The target is the peptide methionine sulfoxide reductase MsrB: MSRDEPRFDPERDEEWRSRLTPLQYHVTREGGTERPGTGSLNMEDRDGDYFCICCGNLLFTSQMKYDSGCGWPAFHTEHPEAGIRRLEDTSHGMVRVEVRCKDCDAHLGHVFDDGPLSLGGERYCINSASLDFVPEASQ

The starting binder is a nanobody: EVKLVESGGGLVQPGGSLRLSCAASGSISDLEFTGWYRQTPGKQRDLVADIDSDGDLYYGDSVKGRFTISRDNTKNTVYLQMNSLKPEDTAVYYCYGADLDMKMYWGQGTQVTVSS

Here is the predicted structure of the unmutated complex.
């Protein structure tokens, strides 16, 4: 697992450092977690699409978002073409499943098996700082 | 299943100080984040300050330099020392925790009123 982590690419990293805010870089490139309740997309309920902030891969749509009552945006599934990668995370003495963008390996958040059973039983808990929301009205 | 109970709120004059305490019934070492939110009537809760599992601290811009958060793991307690209080700090203060499943827990709230 750690041996298979993506290699550092200085040219892509230089682009991200110059474009991303410090929080966005910390979350997506350094595996950070934004503080609960501080993410700009927590309360976002407009129709639209959620893309990877790093590379523009389409990850979720507004129809996949739901109110889980937690401090981060929650989705019950990913866009069929998203291809989100799942990695075992054993930090902090428990097993979690980290999720990353397939195209640029950005850290997105985690997926849990306590989501609504009627919607498939999964909860993607995703940092707002990893997402770029584009409202349907602006498309 | 962590229970959180706040204490230490009250009425204080501008420029005064208060110390809030939050006692947890479960282990606060099992939380990824623990700290304080506040809420004024008609507004959403705002994050005031917290401590993450690595010991990194966060302060909101409006309180930075005036408030100090601390944690005592042996007493399962989080403290918020509030100095140089302003009328704008008047709110219900909630202790909170977020566990490794990224679920949030809230205390009942304690009122802080800053008024001359």

The site is mostly loops. Target R35 and P36 face the binder's CDR1, CDR2 and framework, while CDR3 reaches across target W72, H92 and M94 to strand residues R96, F112, R123 and C125. Numbering runs sequentially along each chain, without an antibody scheme. All structures and binding outcomes here are computed, not measured. Each step edits the working design, initially the starting nanobody, and is compared with it.

## Step 1: positions 52 and 58

D52→N/Y58→F alters two CDR2 residues at target R35: D52 forms a salt bridge with it, and Y58 lies against it. Predicted affinity is essentially unchanged, and neither edit is kept. N52 only grazes the arginine, while F58 preserves the ring contact. Binder D50 also pairs with R35, which may make the second bridge dispensable.

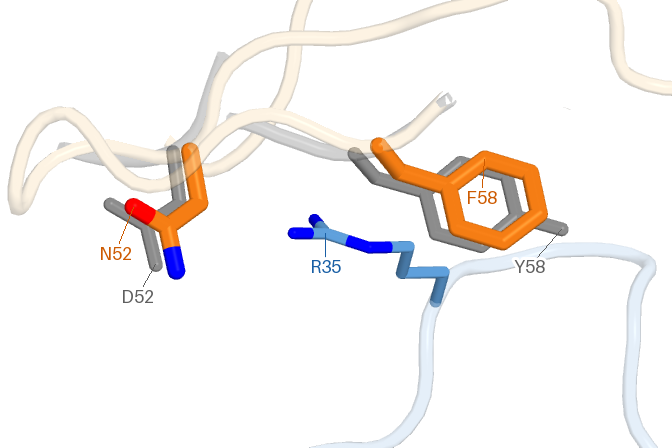
D52→N/Y58→F beside target R35, with old side chains gray, new ones orange and target residues blue. Throughout, dashed lines are the polar contacts of just the one model drawn; the discussion ignores those that don't recur across predictions.

## Step 2: positions 33 and 96

In F33→Y/Y96→S, the CDR1 phenylalanine starts among target T33, R35, P36 and W72, and the CDR3 tyrosine rests on P36. Predicted affinity decreases, so both edits are dropped. Y33 retains only R35 and P36, and S96 makes no lasting contact. Contacts shift elsewhere too, including loss of binder K103's bridge to target D114, suggesting that the binder sits differently.

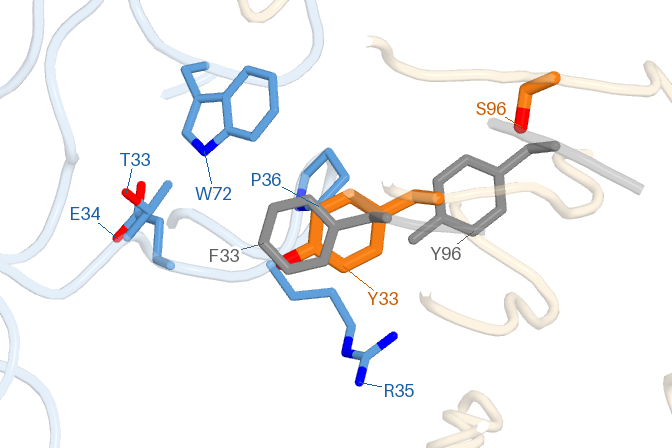
F33→Y/Y96→S with target T33, R35, P36 and W72.

## Step 3: positions 101 and 104

D101→S/M104→L changes CDR3, where D101 makes a backbone hydrogen bond to target R123 and M104 leans on target P36. Predicted affinity increases, and both edits enter the working design. S101 keeps the hydrogen bond and meets target F112, while L104 adds target G71. Either shedding a charge beside an aromatic ring or fitting leucine against the loop could be responsible.

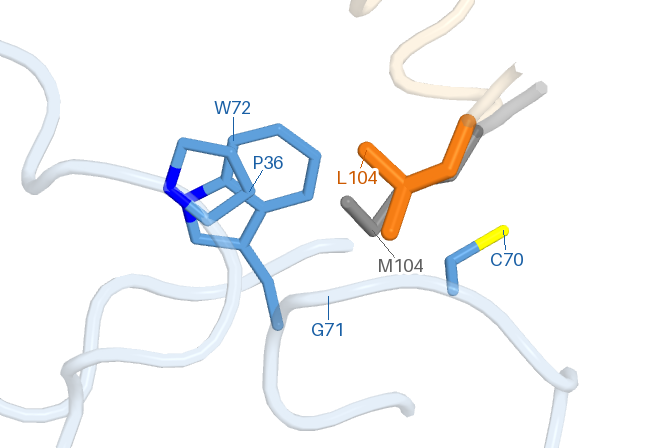
M104→L with target P36, C70, G71 and W72.

## Step 4: positions 32 and 100

E32→L/L100→F replaces a glutamate paired with target R96 and a leucine nestled against target H92, M94 and R96. The pair increases predicted affinity and is carried forward. L32 gives up the salt bridge and just brushes target T33. F100 keeps the leucine's partners and its backbone hydrogen bond to R96. The ring may cover this patch more fully, although the contacts alone do not explain the gain.

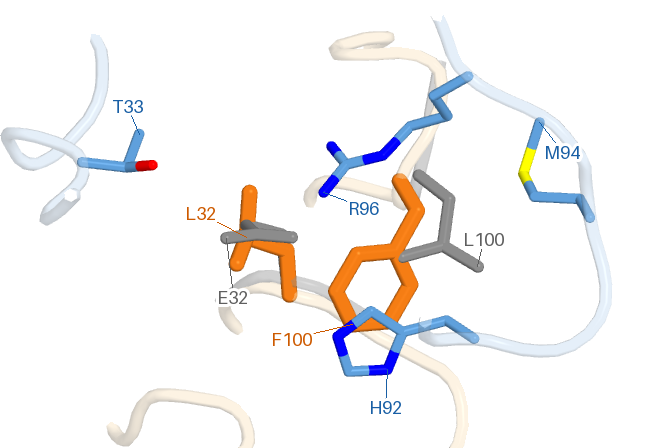
E32→L/L100→F with target T33, H92, M94 and R96.

## Step 5: positions 96 and 101

Y96→L/S101→F removes the tyrosine on target P36 and the serine whose backbone bonds to target R123. Predicted affinity increases, and the working design takes both edits. L96 scarcely reaches P36, but F101 lies against target M94 and F112 with the backbone bond intact. Burying those hydrophobic side chains is a plausible source of the gain, though the edits are not separated.

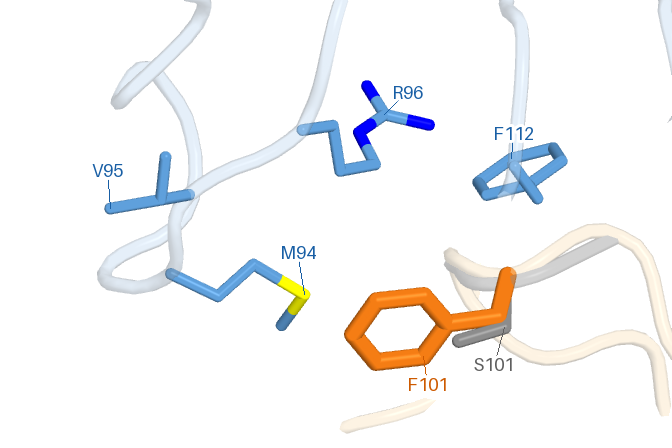
S101→F with target M94, V95, R96 and F112.

## Step 6: positions 33 and 58

F33→L/Y58→L exchanges two rings for leucines. F33 contacts target T33, R35, P36 and W72, while Y58 now only skims R35. There is a large decrease in predicted affinity, and the pair is discarded. L58 does contact R35, but L33 misses T33 and W72, and framework L47 loses target R35 and T38. Leucine is probably too small to replace the ring at 33.

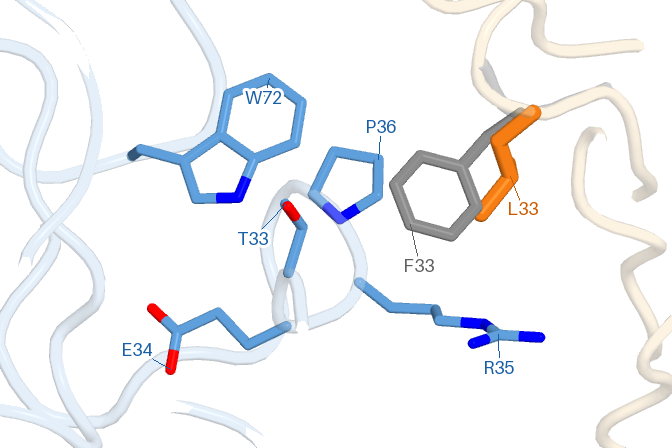
F33→L with target T33, R35, P36 and W72.

## Step 7: positions 102 and 103

M102→F/K103→R involves a methionine set against target W72, F112 and C125, and a lysine bridging to target D114 near the like-charged R123. Predicted affinity holds about level, and the working design stays as it is. F102 keeps the methionine's partners and adds target T33, while R103 reproduces both the attraction and the likely repulsion. The pocket seems to accept a phenyl ring without rewarding it.

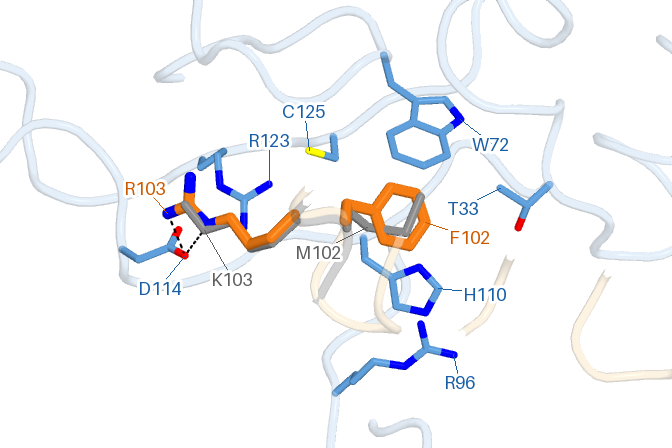
M102→F/K103→R with target T33, W72, D114, R123 and C125.

## Step 8: positions 52 and 96

D52→Y/L96→Q replaces an aspartate bridging to target R35 and a leucine at the edge of target P36. Predicted affinity decreases, and neither edit stays. Y52 makes only glancing contact with target T33 and R35, and Q96 remains marginal. Binder D56 picks up a bridge to R35. Since step 1 tolerates losing the D52 bridge, tyrosine's bulk or glutamine's polarity is the likelier cost.

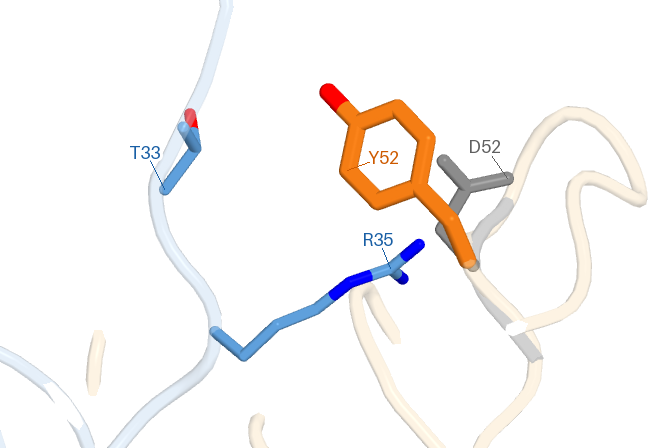
D52→Y with target T33 and R35.

## Step 9: positions 32 and 58

L32→F/Y58→W enlarges the leucine now resting on target T33 and the tyrosine at the fringe of target R35. The result is a decrease in predicted affinity, so the pair is set aside. F32 reaches T33 and target W72, and W58 lies along R35, but binder F33 loses both T33 and W72. The new ring at 32 may simply displace its neighbor.

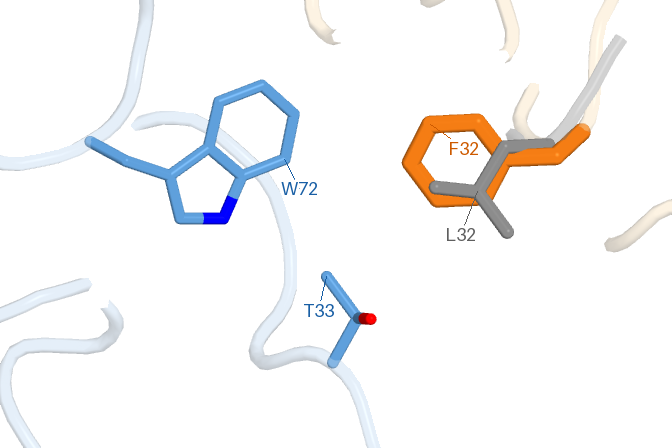
L32→F with target T33 and W72.

## Step 10: positions 100 and 103

F100→K/K103→T changes the ring on target H92, M94 and R96 and the lysine paired with target D114. Predicted affinity decreases, leaving the working design unaltered. K100 still contacts H92 and M94 and gains a hydrogen bond to the H92 backbone, but keeps only its backbone bond to R96. T103 loses the salt bridge. A positive charge near R96 may be a poor exchange for the ring.

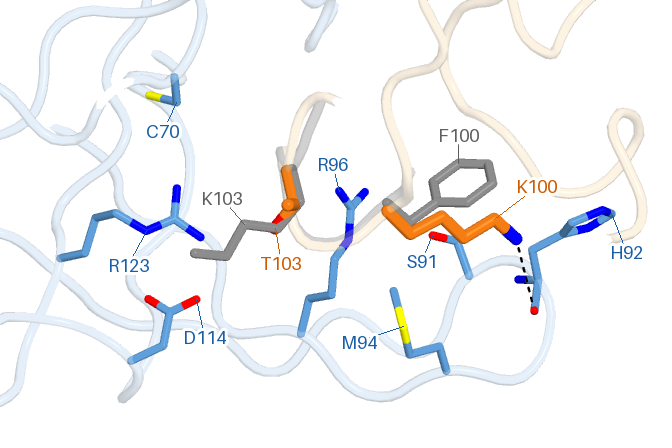
F100→K/K103→T with target H92, M94, R96, D114 and R123.

## Step 11: positions 96 and 104

In L96→F/L104→E, the first leucine hardly meets target P36, while the second now fits against P36, C70 and W72. These edits decrease predicted affinity and are not retained. F96 makes fuller contact with P36. E104 keeps C70 and hydrogen-bonds to the target G71 backbone, but leaves P36 and W72. One hydrogen bond probably cannot pay for putting a carboxylate on this nonpolar surface.

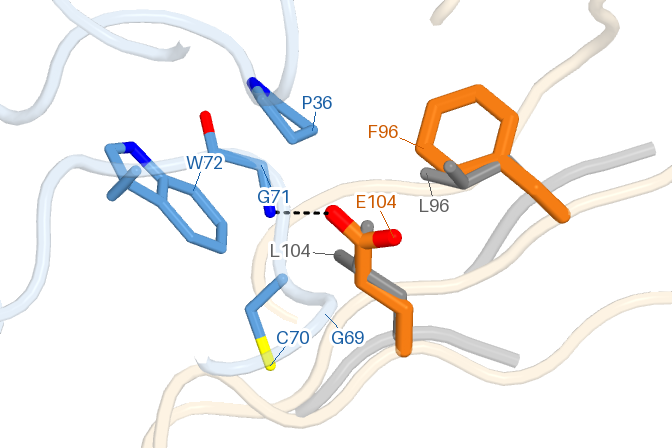
L96→F/L104→E with target P36, C70, G71 and W72.

## Step 12: positions 102 and 103

M102→W/K103→M revisits the methionine against target W72, F112 and C125 and the lysine bridging to target D114. Predicted affinity decreases, and both edits are dropped. W102 keeps those partners and spreads to target T33, G109 and I126, while M103 loses the bridge. Wider contact need not mean a better fit: the indole may crowd the pocket, though the lost charge could also contribute.

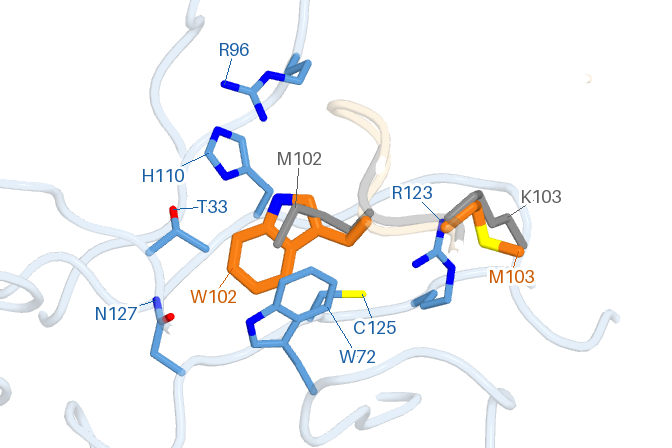
M102→W/K103→M with target T33, W72, R123 and C125.

## Step 13: positions 33 and 52

F33→L/D52→N alters the ring among target T33, R35, P36 and W72, along with an aspartate paired with R35. Predicted affinity decreases sharply, and the pair is rejected. L33 holds only P36, and N52 is at the limit of contact with R35. D52→N is tolerated in step 1, on the starting design, whereas F33→L features in step 6, so suspicion falls on the missing ring.

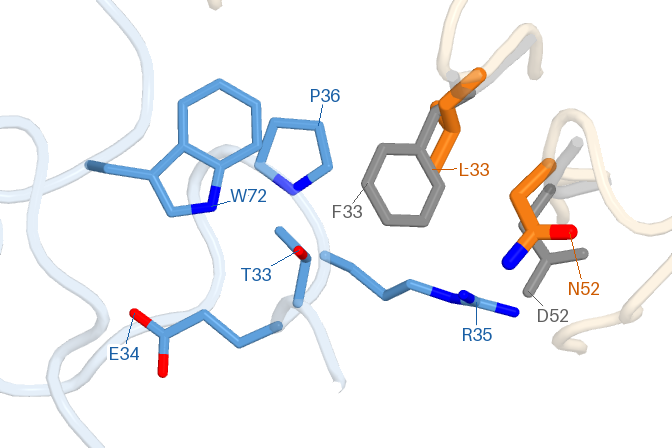
F33→L/D52→N with target T33, R35, P36 and W72.

## Step 14: positions 33 and 98

F33→Y/A98→K adds a hydroxyl to that same ring and lengthens an alanine lying lightly against target P36 and W72. The decrease in predicted affinity is large, and neither edit is kept. Y33 retains only P36, K98 lies against W72, and binder L47 loses target T38. The hydroxyl and the lysine may both be hard to accommodate in this closely fitted region.

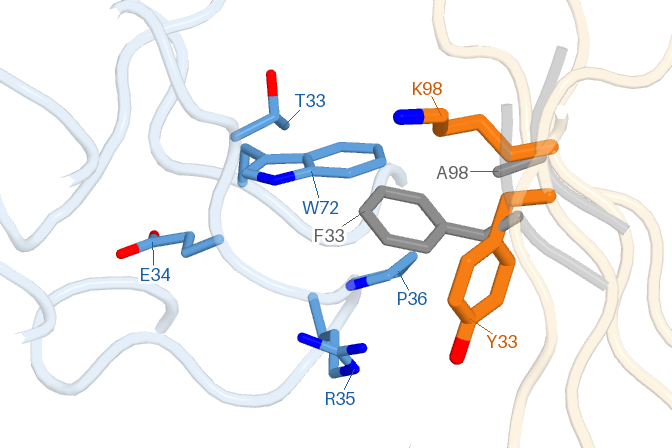
F33→Y/A98→K with target T33, R35, P36 and W72.

## Step 15: positions 103 and 104

K103→G/L104→Y replaces the partner of target D114 and the leucine against target P36, C70 and W72. Predicted affinity decreases steeply, so the working design stands. G103 has no stable contact. Y104 leaves P36 and W72, lying against target C70 and G71 and hydrogen-bonding to the G69 backbone. Lost hydrophobic contact and a glycine-loosened CDR3 could each contribute.

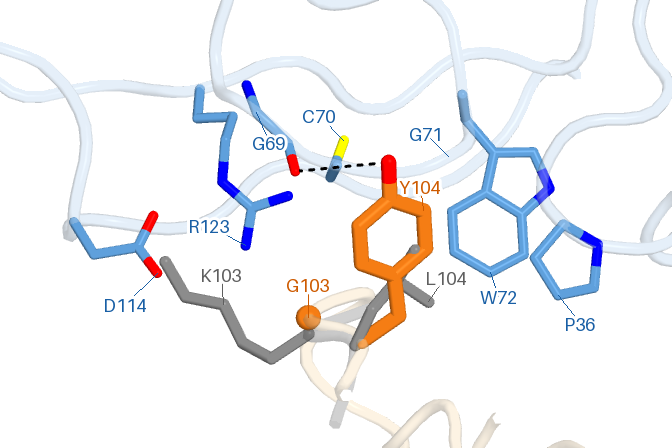
K103→G/L104→Y with target P36, G69, C70, G71, W72 and D114.

## Step 16: positions 56 and 103

D56→S/K103→I removes two charges, one on the outskirts of target R35 and one paired with target D114 near R123. Predicted affinity shows no clear change, and the edits are not adopted. S56 stays peripheral, and I103 only grazes D114 and R123. The salt bridge thus looks expendable, perhaps because repulsion from R123 offsets it. That points toward the partner edits in steps 10, 12 and 15.

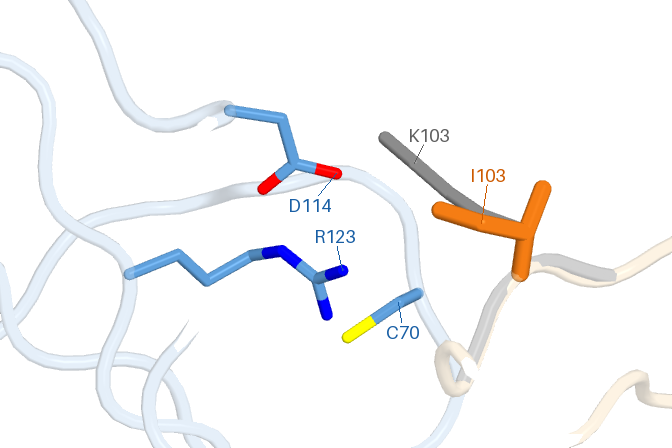
K103→I with target C70, D114 and R123.

## Step 17: positions 33 and 101

F33→W/F101→H swaps the ring contacting target T33, R35, P36 and W72 and the ring on target M94 and F112. Predicted affinity decreases, and the pair is left out. W33 preserves the phenylalanine's partners. H101 keeps F112 and the backbone bond to target R123 but loses M94. The smaller, more polar histidine may be the cost, although strain from tryptophan cannot be excluded.

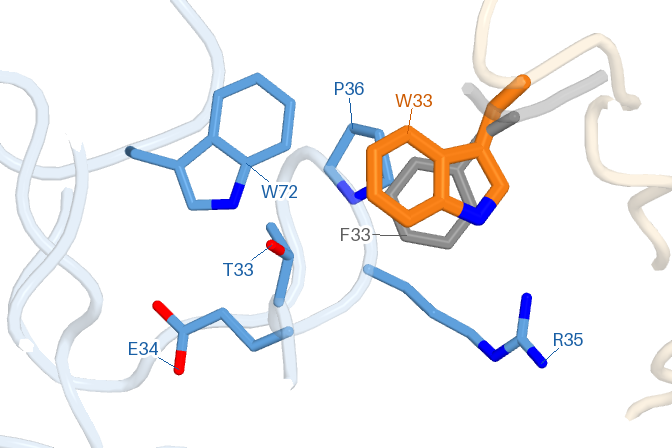
F33→W with target T33, R35, P36 and W72.

## The resulting design

The best design is the working design from step 5, carrying E32→L/Y96→L/L100→F/D101→F/M104→L. Its modelled interface is confident, and its predicted affinity is far higher than the starting nanobody's.

Its sequence is: EVKLVESGGGLVQPGGSLRLSCAASGSISDLLFTGWYRQTPGKQRDLVADIDSDGDLYYGDSVKGRFTISRDNTKNTVYLQMNSLKPEDTAVYYCLGADFFMKLYWGQGTQVTVSS

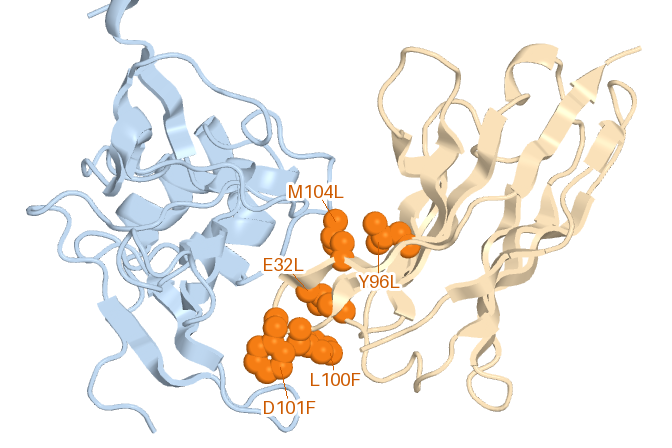
The final complex, with the target pale blue, the binder pale orange and side chains that differ from the start as orange spheres.

## What this target wants

With every edit made in a pair, individual preferences remain inferences. The predictions favor a hydrophobic CDR3: F100 against target H92, M94 and R96, F101 against M94 and F112, methionine or phenylalanine at 102 against W72, F112 and C125, and L104 against P36, C70 and W72. Backbone hydrogen bonds from binder positions 100 and 101 to target R96 and R123 persist throughout.

In CDR1, the predictions favor F33 spanning target T33, R35, P36 and W72, with leucine beside it at 32. Every pair that replaces F33 fares worse. Binder Y37, L47 and D50 hold the target loop from R35 to T38, though they are untested. The salt bridges from binder positions 32, 52 and 103 appear individually dispensable.

The predictions argue against charge at binder positions 98, 100 and 104, histidine at 101, and extra bulk such as F32, Y52, W102 or Y104. A new contact seems to offer little when it disturbs the hydrophobic fit around target P36 and W72.